# Tuning an antibody Fv against the RelE toxin

The target was RelE, the toxin of a bacterial toxin–antitoxin (addiction) module.

Target sequence: MSRVREIVRSTQFKRDFKKISASGRYSVSDFLEVVNLLAHDIPLPQKNRDHALTGEWKGFRECHIKPDWLLIYEKPQGQLILVLARTGSHSELF

Starting Fv: VH: QITLKESGPTLVKPTQTLTLTCTVSGFSLTDHEVHWIRQPPGKALEWLGVIWSWGYKVYNAAFMSRLTITKDNSKNQVVLTMNNMDPVDTATYYCARDGNGGMLFGYWGQGTLVTVSS VL: DIQMTQSPSSLSASVGDRVTITCKASQDIFMGVAWYQQKPGKAPKLLIYDASTRHTGVPDRFSGSGYGTDFTFTISSLQPEDIATYFCQQLLLLPWTFGQGTKLEIK

Structure prediction before any mutation:
Amino acid sequence: MSRVREIVRSTQFKRDFKKISASGRYSVSDFLEVVNLLAHDIPLPQKNRDHALTGEWKGFRECHIKPDWLLIYEKPQGQLILVLARTGSHSELF
Amino acid sequence: QITLKESGPTLVKPTQTLTLTCTVSGFSLTDHEVHWIRQPPGKALEWLGVIWSWGYKVYNAAFMSRLTITKDNSKNQVVLTMNNMDPVDTATYYCARDGNGGMLFGYWGQGTLVTVSS
Amino acid sequence: DIQMTQSPSSLSASVGDRVTITCKASQDIFMGVAWYQQKPGKAPKLLIYDASTRHTGVPDRFSGSGYGTDFTFTISSLQPEDIATYFCQQLLLLPWTFGQGTKLEIK
């Protein structure tokens, strides 16, 4: 395997993640698995429903860690970083 | 019951190719990834590579020039091939599956010791 | 690669003692650490994942904690059957990497 992206968390992501990890509803390992794939630029499987966002989120992508556990992230052009922007349920993020 | 079992030669000469087969039971290879991990005697575990349920493969860079992982979903088999074996490759070789819920190595085979010597 | 530095490398303790083992990651891995027990000639057994979550069937005396780079594994009251090598694994990024292990003996 070659290069791996540096993981960068937004301030809001840190709050989001603290909230969802404290809920006890989900396993953090599921999140870590998806982040690992993203950081290595490994294609996400279909179950994660990875897709580009539009509108106010143009330039960002969304994937599903679980059916109602979303991750909004960005891979800025020309940079070897993975930006974790938001995480949470659909209703919390949209 | 979930099981994994490694099989293949226990003695290999330097420069030869090692082929190990992991036979799985109690789950489908279309639903779970399988990893190969080895442990040289008295040393830390070394991760070799993974084949994902959808067929994507990743190898540890230290071994990728001589390592191949393949699978046959219908035969419940995952195969490790490692070329140009050297005495430093002497180790117990394990196959392992994820433990569900994001747990990485929740299920392990019993392991097979492969000795590389003339 | 993320390196996992484990200490101590060996430990001798009495039945009933509290035993503590640490792992330090070379970068922030959030709570992404697992702990394994390995007895001679056997495959590793998963005890703890996500730093503090006990795997099913693991006795309450085994616990873990930590976040970021510093992680701790504890056996609250050592039992004779706990003789083994214990090691950590980081769960964040490929390639998966493991601590060198702590060999635990009963004196």

The site lay in RelE's N-terminal half, centred on the helix from V28 to H40 and flanked by strand residues I7 and R9 and neighbouring loops. Binder residues carry H: (heavy) or L: (light), and unprefixed residues belong to RelE. Numbering is sequential along each chain. All structures and binding outcomes here came from computation, not experiment.

## Variant 1

The mutations were F to I at position L:30 and P to L at position L:95. The phenylalanine had rested against R9 and F31, the proline against M1. Predicted affinity decreased relative to the starting design.

L:I30 kept R9 and exchanged F31 for F17, while L:L95 found no lasting partner. Losing proline may also have loosened CDR-L3.

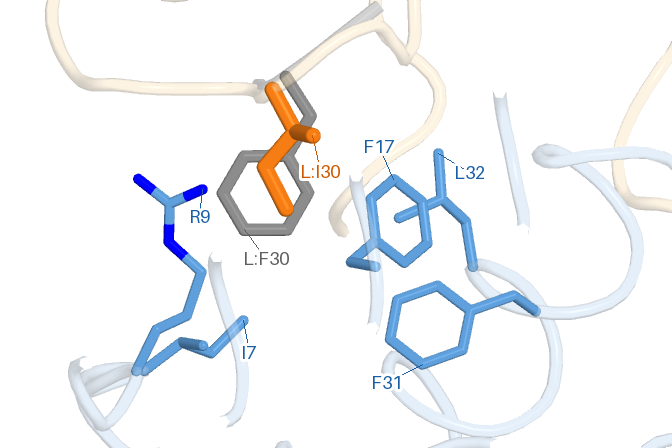
F to I at position L:30 near R9, F17 and F31, with the old side chain gray, the new one orange and RelE residues blue. The close-ups each come from a single predicted structure, whose polar contacts are dashed; the discussion ignores those that don't recur across predictions.

## Variant 2

This variant combined W to R at position H:54, Y to T at position H:56 and L to S at position L:93. The original residues had covered P45, I42/P43 and V4, respectively. Predicted affinity decreased sharply.

No reliable pose emerged, so the new contacts were unknown. Stripping hydrophobic surface from two loops at once was a plausible cause.

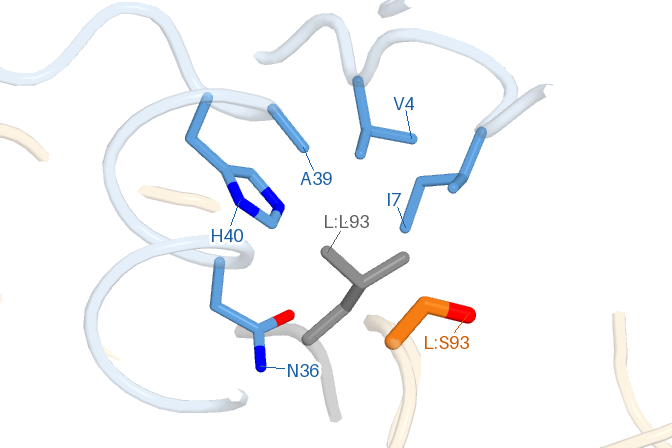
L to S at position L:93, with RelE's V4, I7 and N36.

## Variant 3

Next came E to Q at position H:33 and G to K at position H:101. The glutamate had sat close to RelE's own E33, and the glycine backbone had hydrogen-bonded to S27. Predicted affinity increased, making this the current lead.

H:Q33 hydrogen-bonded to E33, and H:K101 lay against S27. Replacing a repelling carboxylate with a neutral amide probably helped, although the mutations were not tested separately.

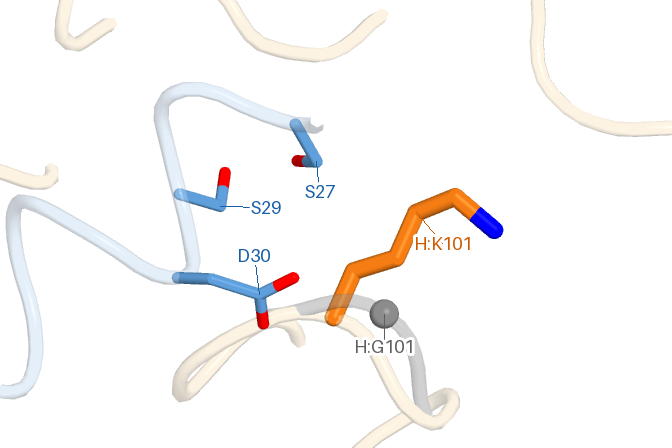
G to K at position H:101, beside S27, S29 and D30.

## Variant 4

The changes were W to N at position H:54, F to Y at position L:30 and L to V at position L:93. In the current lead, these positions touched L37/P45, R9 and V4/N36, respectively. A large decrease in predicted affinity followed.

The complex could not be modelled with confidence. As in variant 2, both H:54 and L:93 lost hydrophobic bulk, suggesting that at least one needed it.

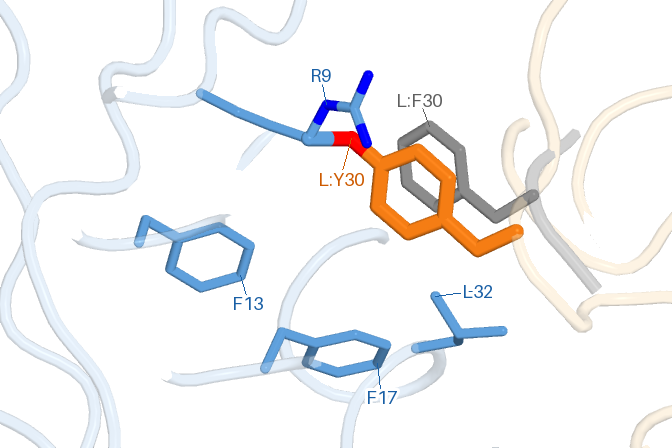
F to Y at position L:30, among R9, F13, F17 and L32.

## Variant 5

Q to H at position H:33 came with M to W at position H:103 and D to M at position L:50. The glutamine had bonded to E33, and the methionine had contacted E33 and N36. The aspartate had hydrogen-bonded to S27, S29 and the V28–S29 backbone. Predicted affinity decreased.

H:H33 preserved the E33 bond, but H:W103 only grazed S29. L:M50 leaned on V28 and L32 without the hydrogen bonds. Aspartate suits the exposed backbone amides at the start of a helix, so its removal may have been costly.

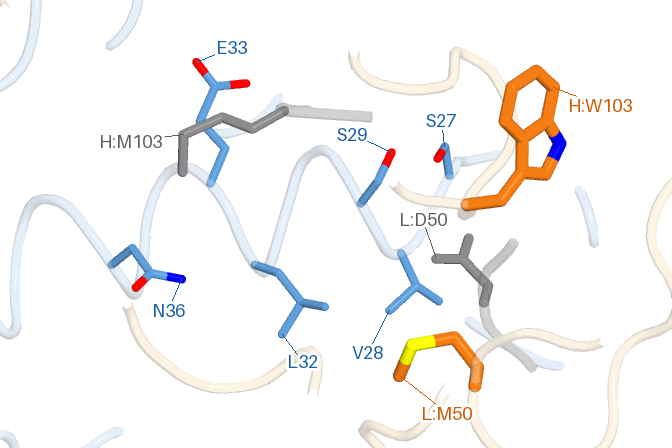
D to M at position L:50 and M to W at position H:103, around V28, S29, L32 and E33.

## Variant 6

This one carried Q to K at position H:33, W to L at position H:54 and D to W at position L:28. The old residues had supplied a hydrogen bond to E33, packing against L37 and P45, and a salt bridge to R9. The result was a decrease in predicted affinity.

H:K33 formed a salt bridge with E33, but L:W28 merely packed against R9 and H:L54 had no stable contact. The new charge pair apparently did not repay the losses.

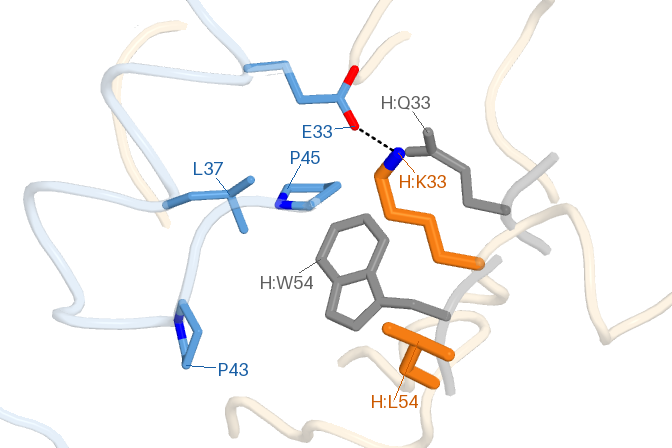
W to L at position H:54 and Q to K at position H:33, with E33, L37 and P45.

## Variant 7

CDR-H3 received N to G at position H:100 and K to G at position H:101. The asparagine had brushed D30, and the lysine had rested on S27. Predicted affinity was essentially unchanged, and the current lead stayed.

H:G100 made no persistent contact, while H:G101 recovered its backbone bond to S27. The lysine thus looked dispensable, hinting that H:Q33 mattered more in variant 3.

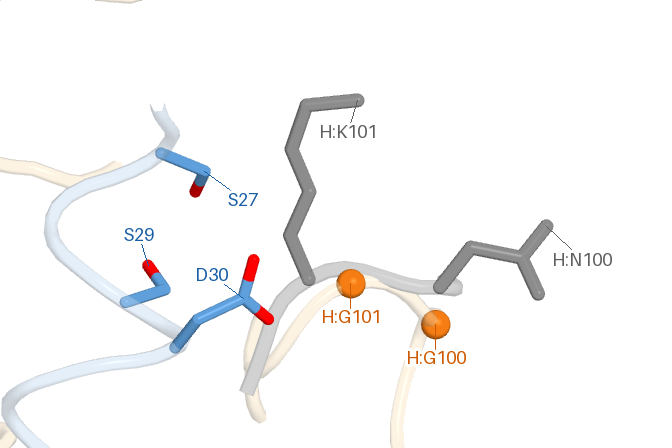
N to G at position H:100 and K to G at position H:101, near S27, S29 and D30.

## Variant 8

The light chain took F to M at position L:30 and L to F at position L:94. The phenylalanine had contacted R9, while the leucine had held N36 and H40 through packing and backbone hydrogen bonds. Predicted affinity increased, and both mutations joined the current lead.

L:M30 touched R9 and F31. L:F94 retained the leucine's interactions and also reached M1 and I42, suggesting that the ring covered nonpolar surface the smaller side chain had missed.

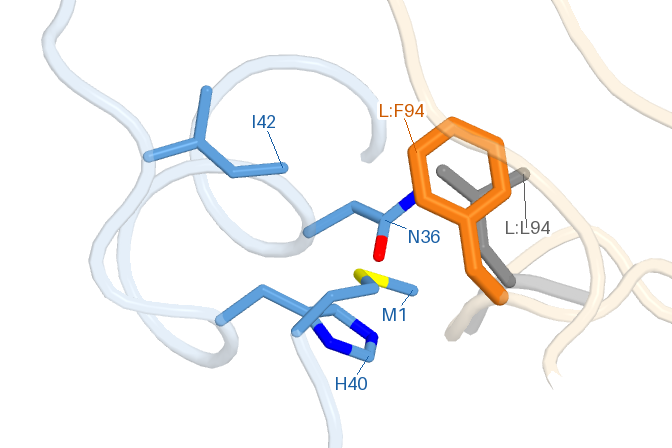
L to F at position L:94, with M1, N36, H40 and I42.

## Variant 9

L to I at position H:104 was paired with L to Y at position L:93. The first leucine had sat against S29, the second against V4 and I7. Together they decreased predicted affinity.

H:I104 only skimmed S29, and L:Y93 kept V4 and I7. The backbone bond to N36 moved from L:F94 to L:L92, so the larger ring may have shifted CDR-L3.

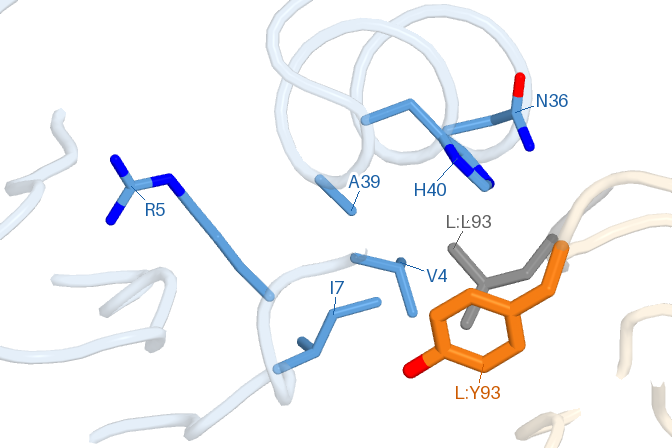
L to Y at position L:93, beside V4, I7 and N36.

## Variant 10

The mutations here were Y to R at position L:49, in the framework, and L to E at position L:92. The tyrosine had made marginal contact with S27 and S29, and the leucine had covered I7. Predicted affinity decreased steeply.

L:R49 hydrogen-bonded to S27 and L:E92 formed a salt bridge with R9, but L:D28 lost its own bridge to R9. The design seemingly traded one ion pair for another while sacrificing hydrophobic packing.

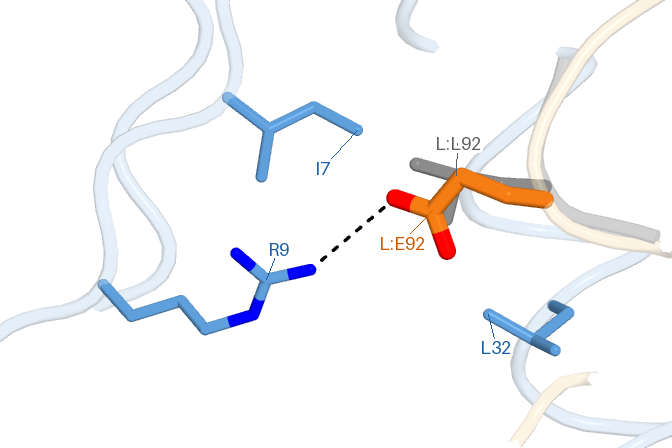
L to E at position L:92, near I7, R9 and L32.

## Variant 11

D to H at position L:50 accompanied F to P at position L:94. The aspartate had bonded along S27–S29, and the phenylalanine had engaged M1, N36, H40 and I42. There was a large decrease in predicted affinity.

Without a trustworthy pose, the cause remained uncertain. Proline lacks a backbone NH and histidine lacks aspartate's negative charge, so both hydrogen-bonding sites could have suffered.

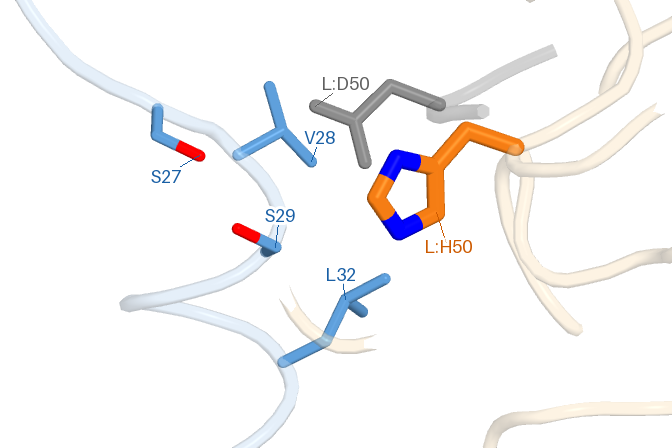
D to H at position L:50, with S27, V28, S29 and L32.

## Variant 12

This variant introduced V to E at position H:58 and L to F at position L:93. The valine had touched M1 and I42, the leucine V4 and I7. Predicted affinity decreased greatly.

H:E58 swapped that packing for a hydrogen bond to S2. L:F93 kept its neighbours, but the bonds from H:W52 to E33 and L:D50 to the V28 backbone disappeared. Charge beside a nonpolar patch, crowding in CDR-L3, or both could have been responsible.

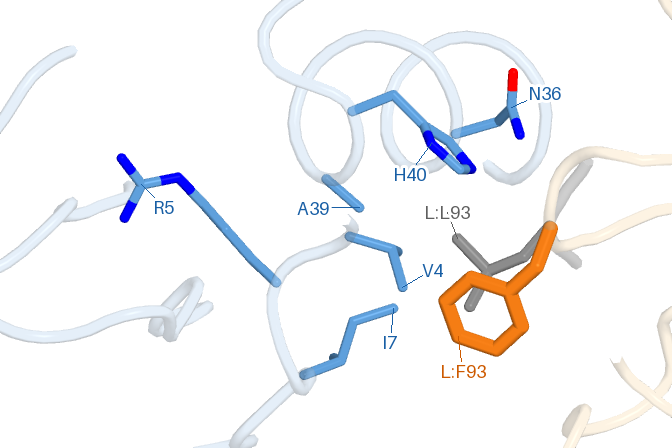
L to F at position L:93, among V4, I7, N36 and H40.

## Variant 13

CDR-L3 received L to S at position L:93 and F to L at position L:94. The leucine had covered V4 and I7, and the ring had spanned M1, N36, H40 and I42. The pair sharply decreased predicted affinity.

Both new residues made backbone bonds to N36, and L:L94 also bonded to H40, but their packing shrank to H40 alone. Backbone bonds apparently could not substitute for buried side-chain surface.

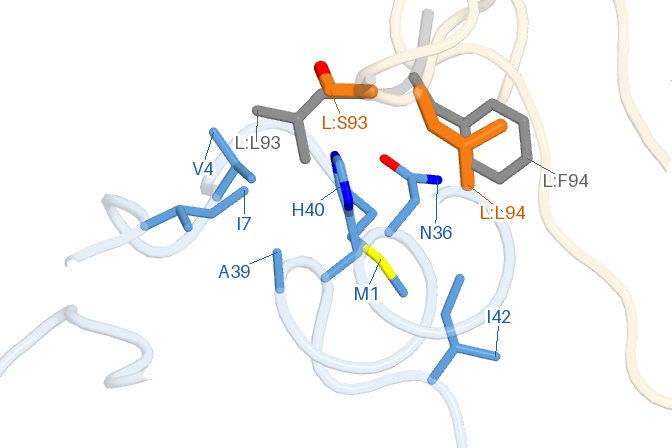
L to S at position L:93 and F to L at position L:94, with V4, I7, N36, H40 and I42.

## Variant 14

W to Y at position H:52 was combined with K to G at position H:101. The tryptophan had bonded to E33 and lain against L37, while the lysine had touched S27. Predicted affinity held about steady, and neither mutation was kept.

H:Y52 retained L37 without the E33 bond, and H:G101 grazed D30 and E33. A new backbone bond from H:G102 to E33 may have compensated, or the tryptophan's bond may have mattered little.

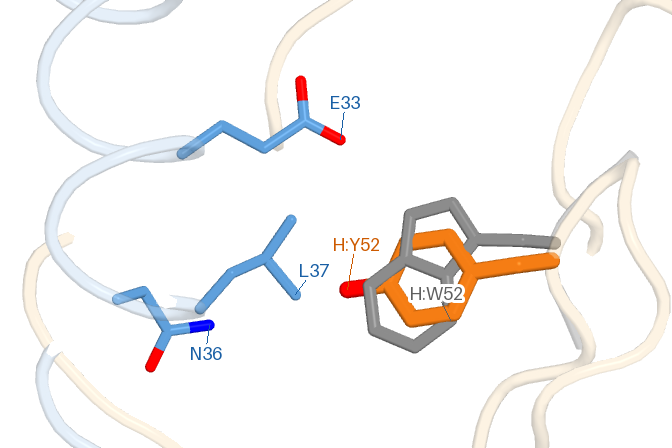
W to Y at position H:52, beside E33, N36 and L37.

## Variant 15

The changes were K to G at position H:101 and F to L at position L:94. The lysine had contacted S27, and the phenylalanine M1, N36, H40 and I42. A decrease in predicted affinity resulted.

H:G101 scarcely reached D30 and E33. L:L94 kept the backbone bonds but packed only against H40. Since glycine at H:101 had been tolerated in variants 7 and 14, losing the ring was the likelier cause.

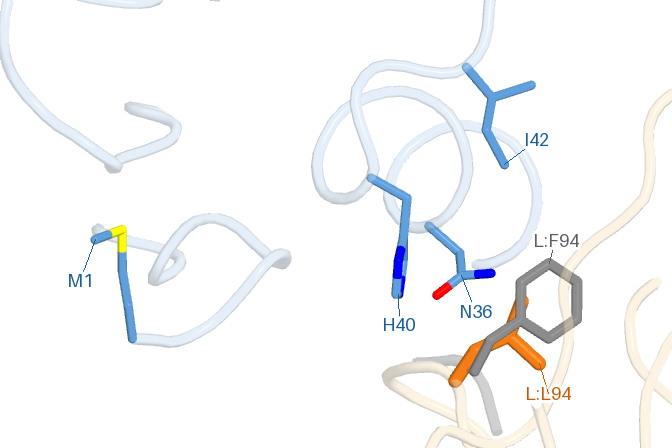
F to L at position L:94, near M1, N36, H40 and I42.

## Variant 16

This variant carried W to F at position H:52, L to I at position H:104 and W to F at position L:96. H:W52 had engaged E33 and L37, H:L104 had rested on S29, and L:W96 had brushed N36. Predicted affinity increased, and it became the current lead.

H:F52 kept L37, while H:I104 and L:F96 made only glancing contacts. Nearby, N36 gained a backbone bond from L:L92 and packing from L:L93. The mutated residues' own contacts did not explain the gain, though smaller rings may have let CDR-L3 settle closer.

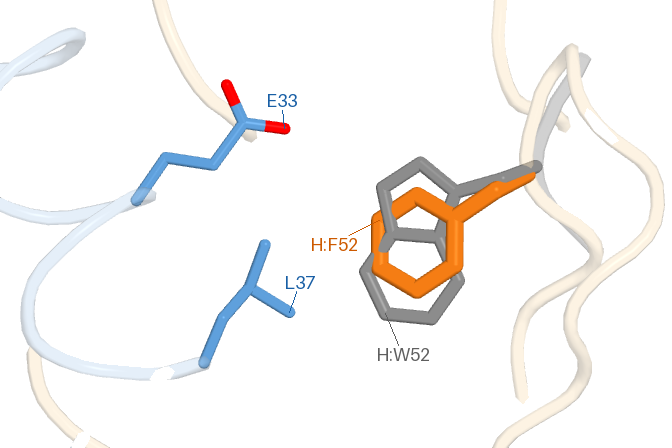
W to F at position H:52, with E33 and L37.

## Variant 17

F to Y at position H:52 came with G to Y at position H:102 and F to H at position L:96. The old residues had, respectively, covered L37, made a backbone bond to D30 and skimmed N36. Predicted affinity decreased.

H:Y52 touched E33 and L37, and L:H96 still skimmed N36. H:Y102 lost the D30 bond and hardly met the target, while L:L92 lost its N36 bond. Glycine may have permitted a loop shape that tyrosine could not adopt.

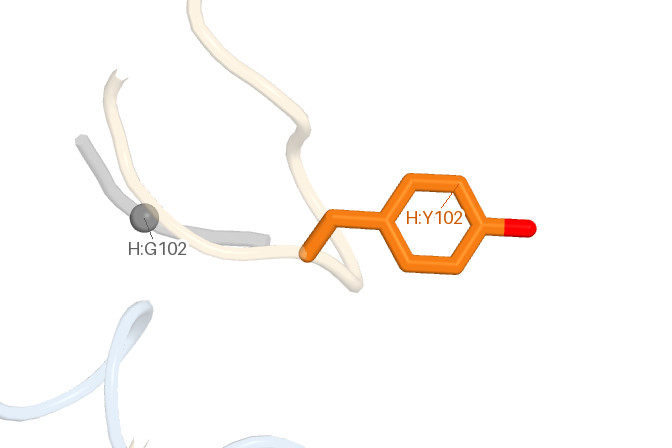
G to Y at position H:102, with the old binder overlaid on the new pose and no RelE residue near enough to draw.

## What RelE wants from a binder

Variant 16 was the best design, with a confidently modelled interface and a large increase in predicted affinity over the start. It accumulated H:Q33 and H:K101 from variant 3, L:M30 and L:F94 from variant 8, and its own H:F52, H:I104 and L:F96.

Final Fv: VH: QITLKESGPTLVKPTQTLTLTCTVSGFSLTDHQVHWIRQPPGKALEWLGVIFSWGYKVYNAAFMSRLTITKDNSKNQVVLTMNNMDPVDTATYYCARDGNKGMIFGYWGQGTLVTVSS VL: DIQMTQSPSSLSASVGDRVTITCKASQDIMMGVAWYQQKPGKAPKLLIYDASTRHTGVPDRFSGSGYGTDFTFTISSLQPEDIATYFCQQLLLFPFTFGQGTKLEIK

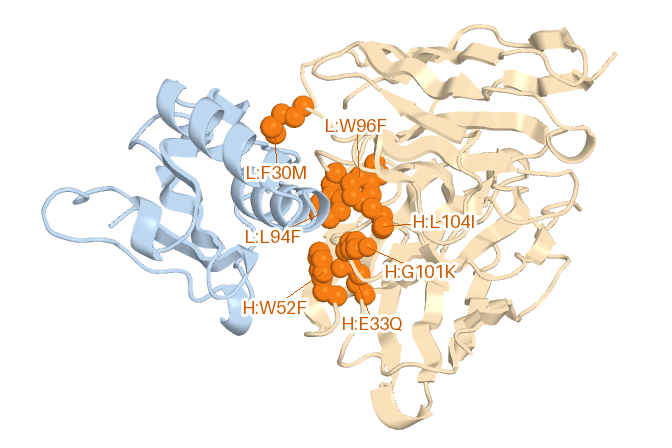
The final complex, with RelE pale blue, the binder pale orange and side chains that differ from the start as orange spheres.

The predictions favored a hydrophobic CDR-L3, with leucine at L:92 against I7, leucine at L:93 against V4, and phenylalanine at L:94 reaching I42 while its backbone bonded to N36 and H40. They also favored aromatics at H:52, H:54 and H:56 over L37, I42, P43 and P45, and the best design placed methionine at L:30 against R9 and F31.

The preferred polar partners were aspartate at L:28 for R9, aspartate at L:50 for the start of the helix, neutral glutamine at H:33 opposite E33, and glycine at H:102 beside D30. Position H:101 accepted lysine or glycine.

The predictions argued against acids facing E33 or replacing hydrophobic contacts, against smaller or aromatic residues at L:93, and against removing the rings at H:54 or L:94. New salt bridges did not rescue variants that surrendered existing packing. Because every variant combined mutations, these single-position preferences remained inferences.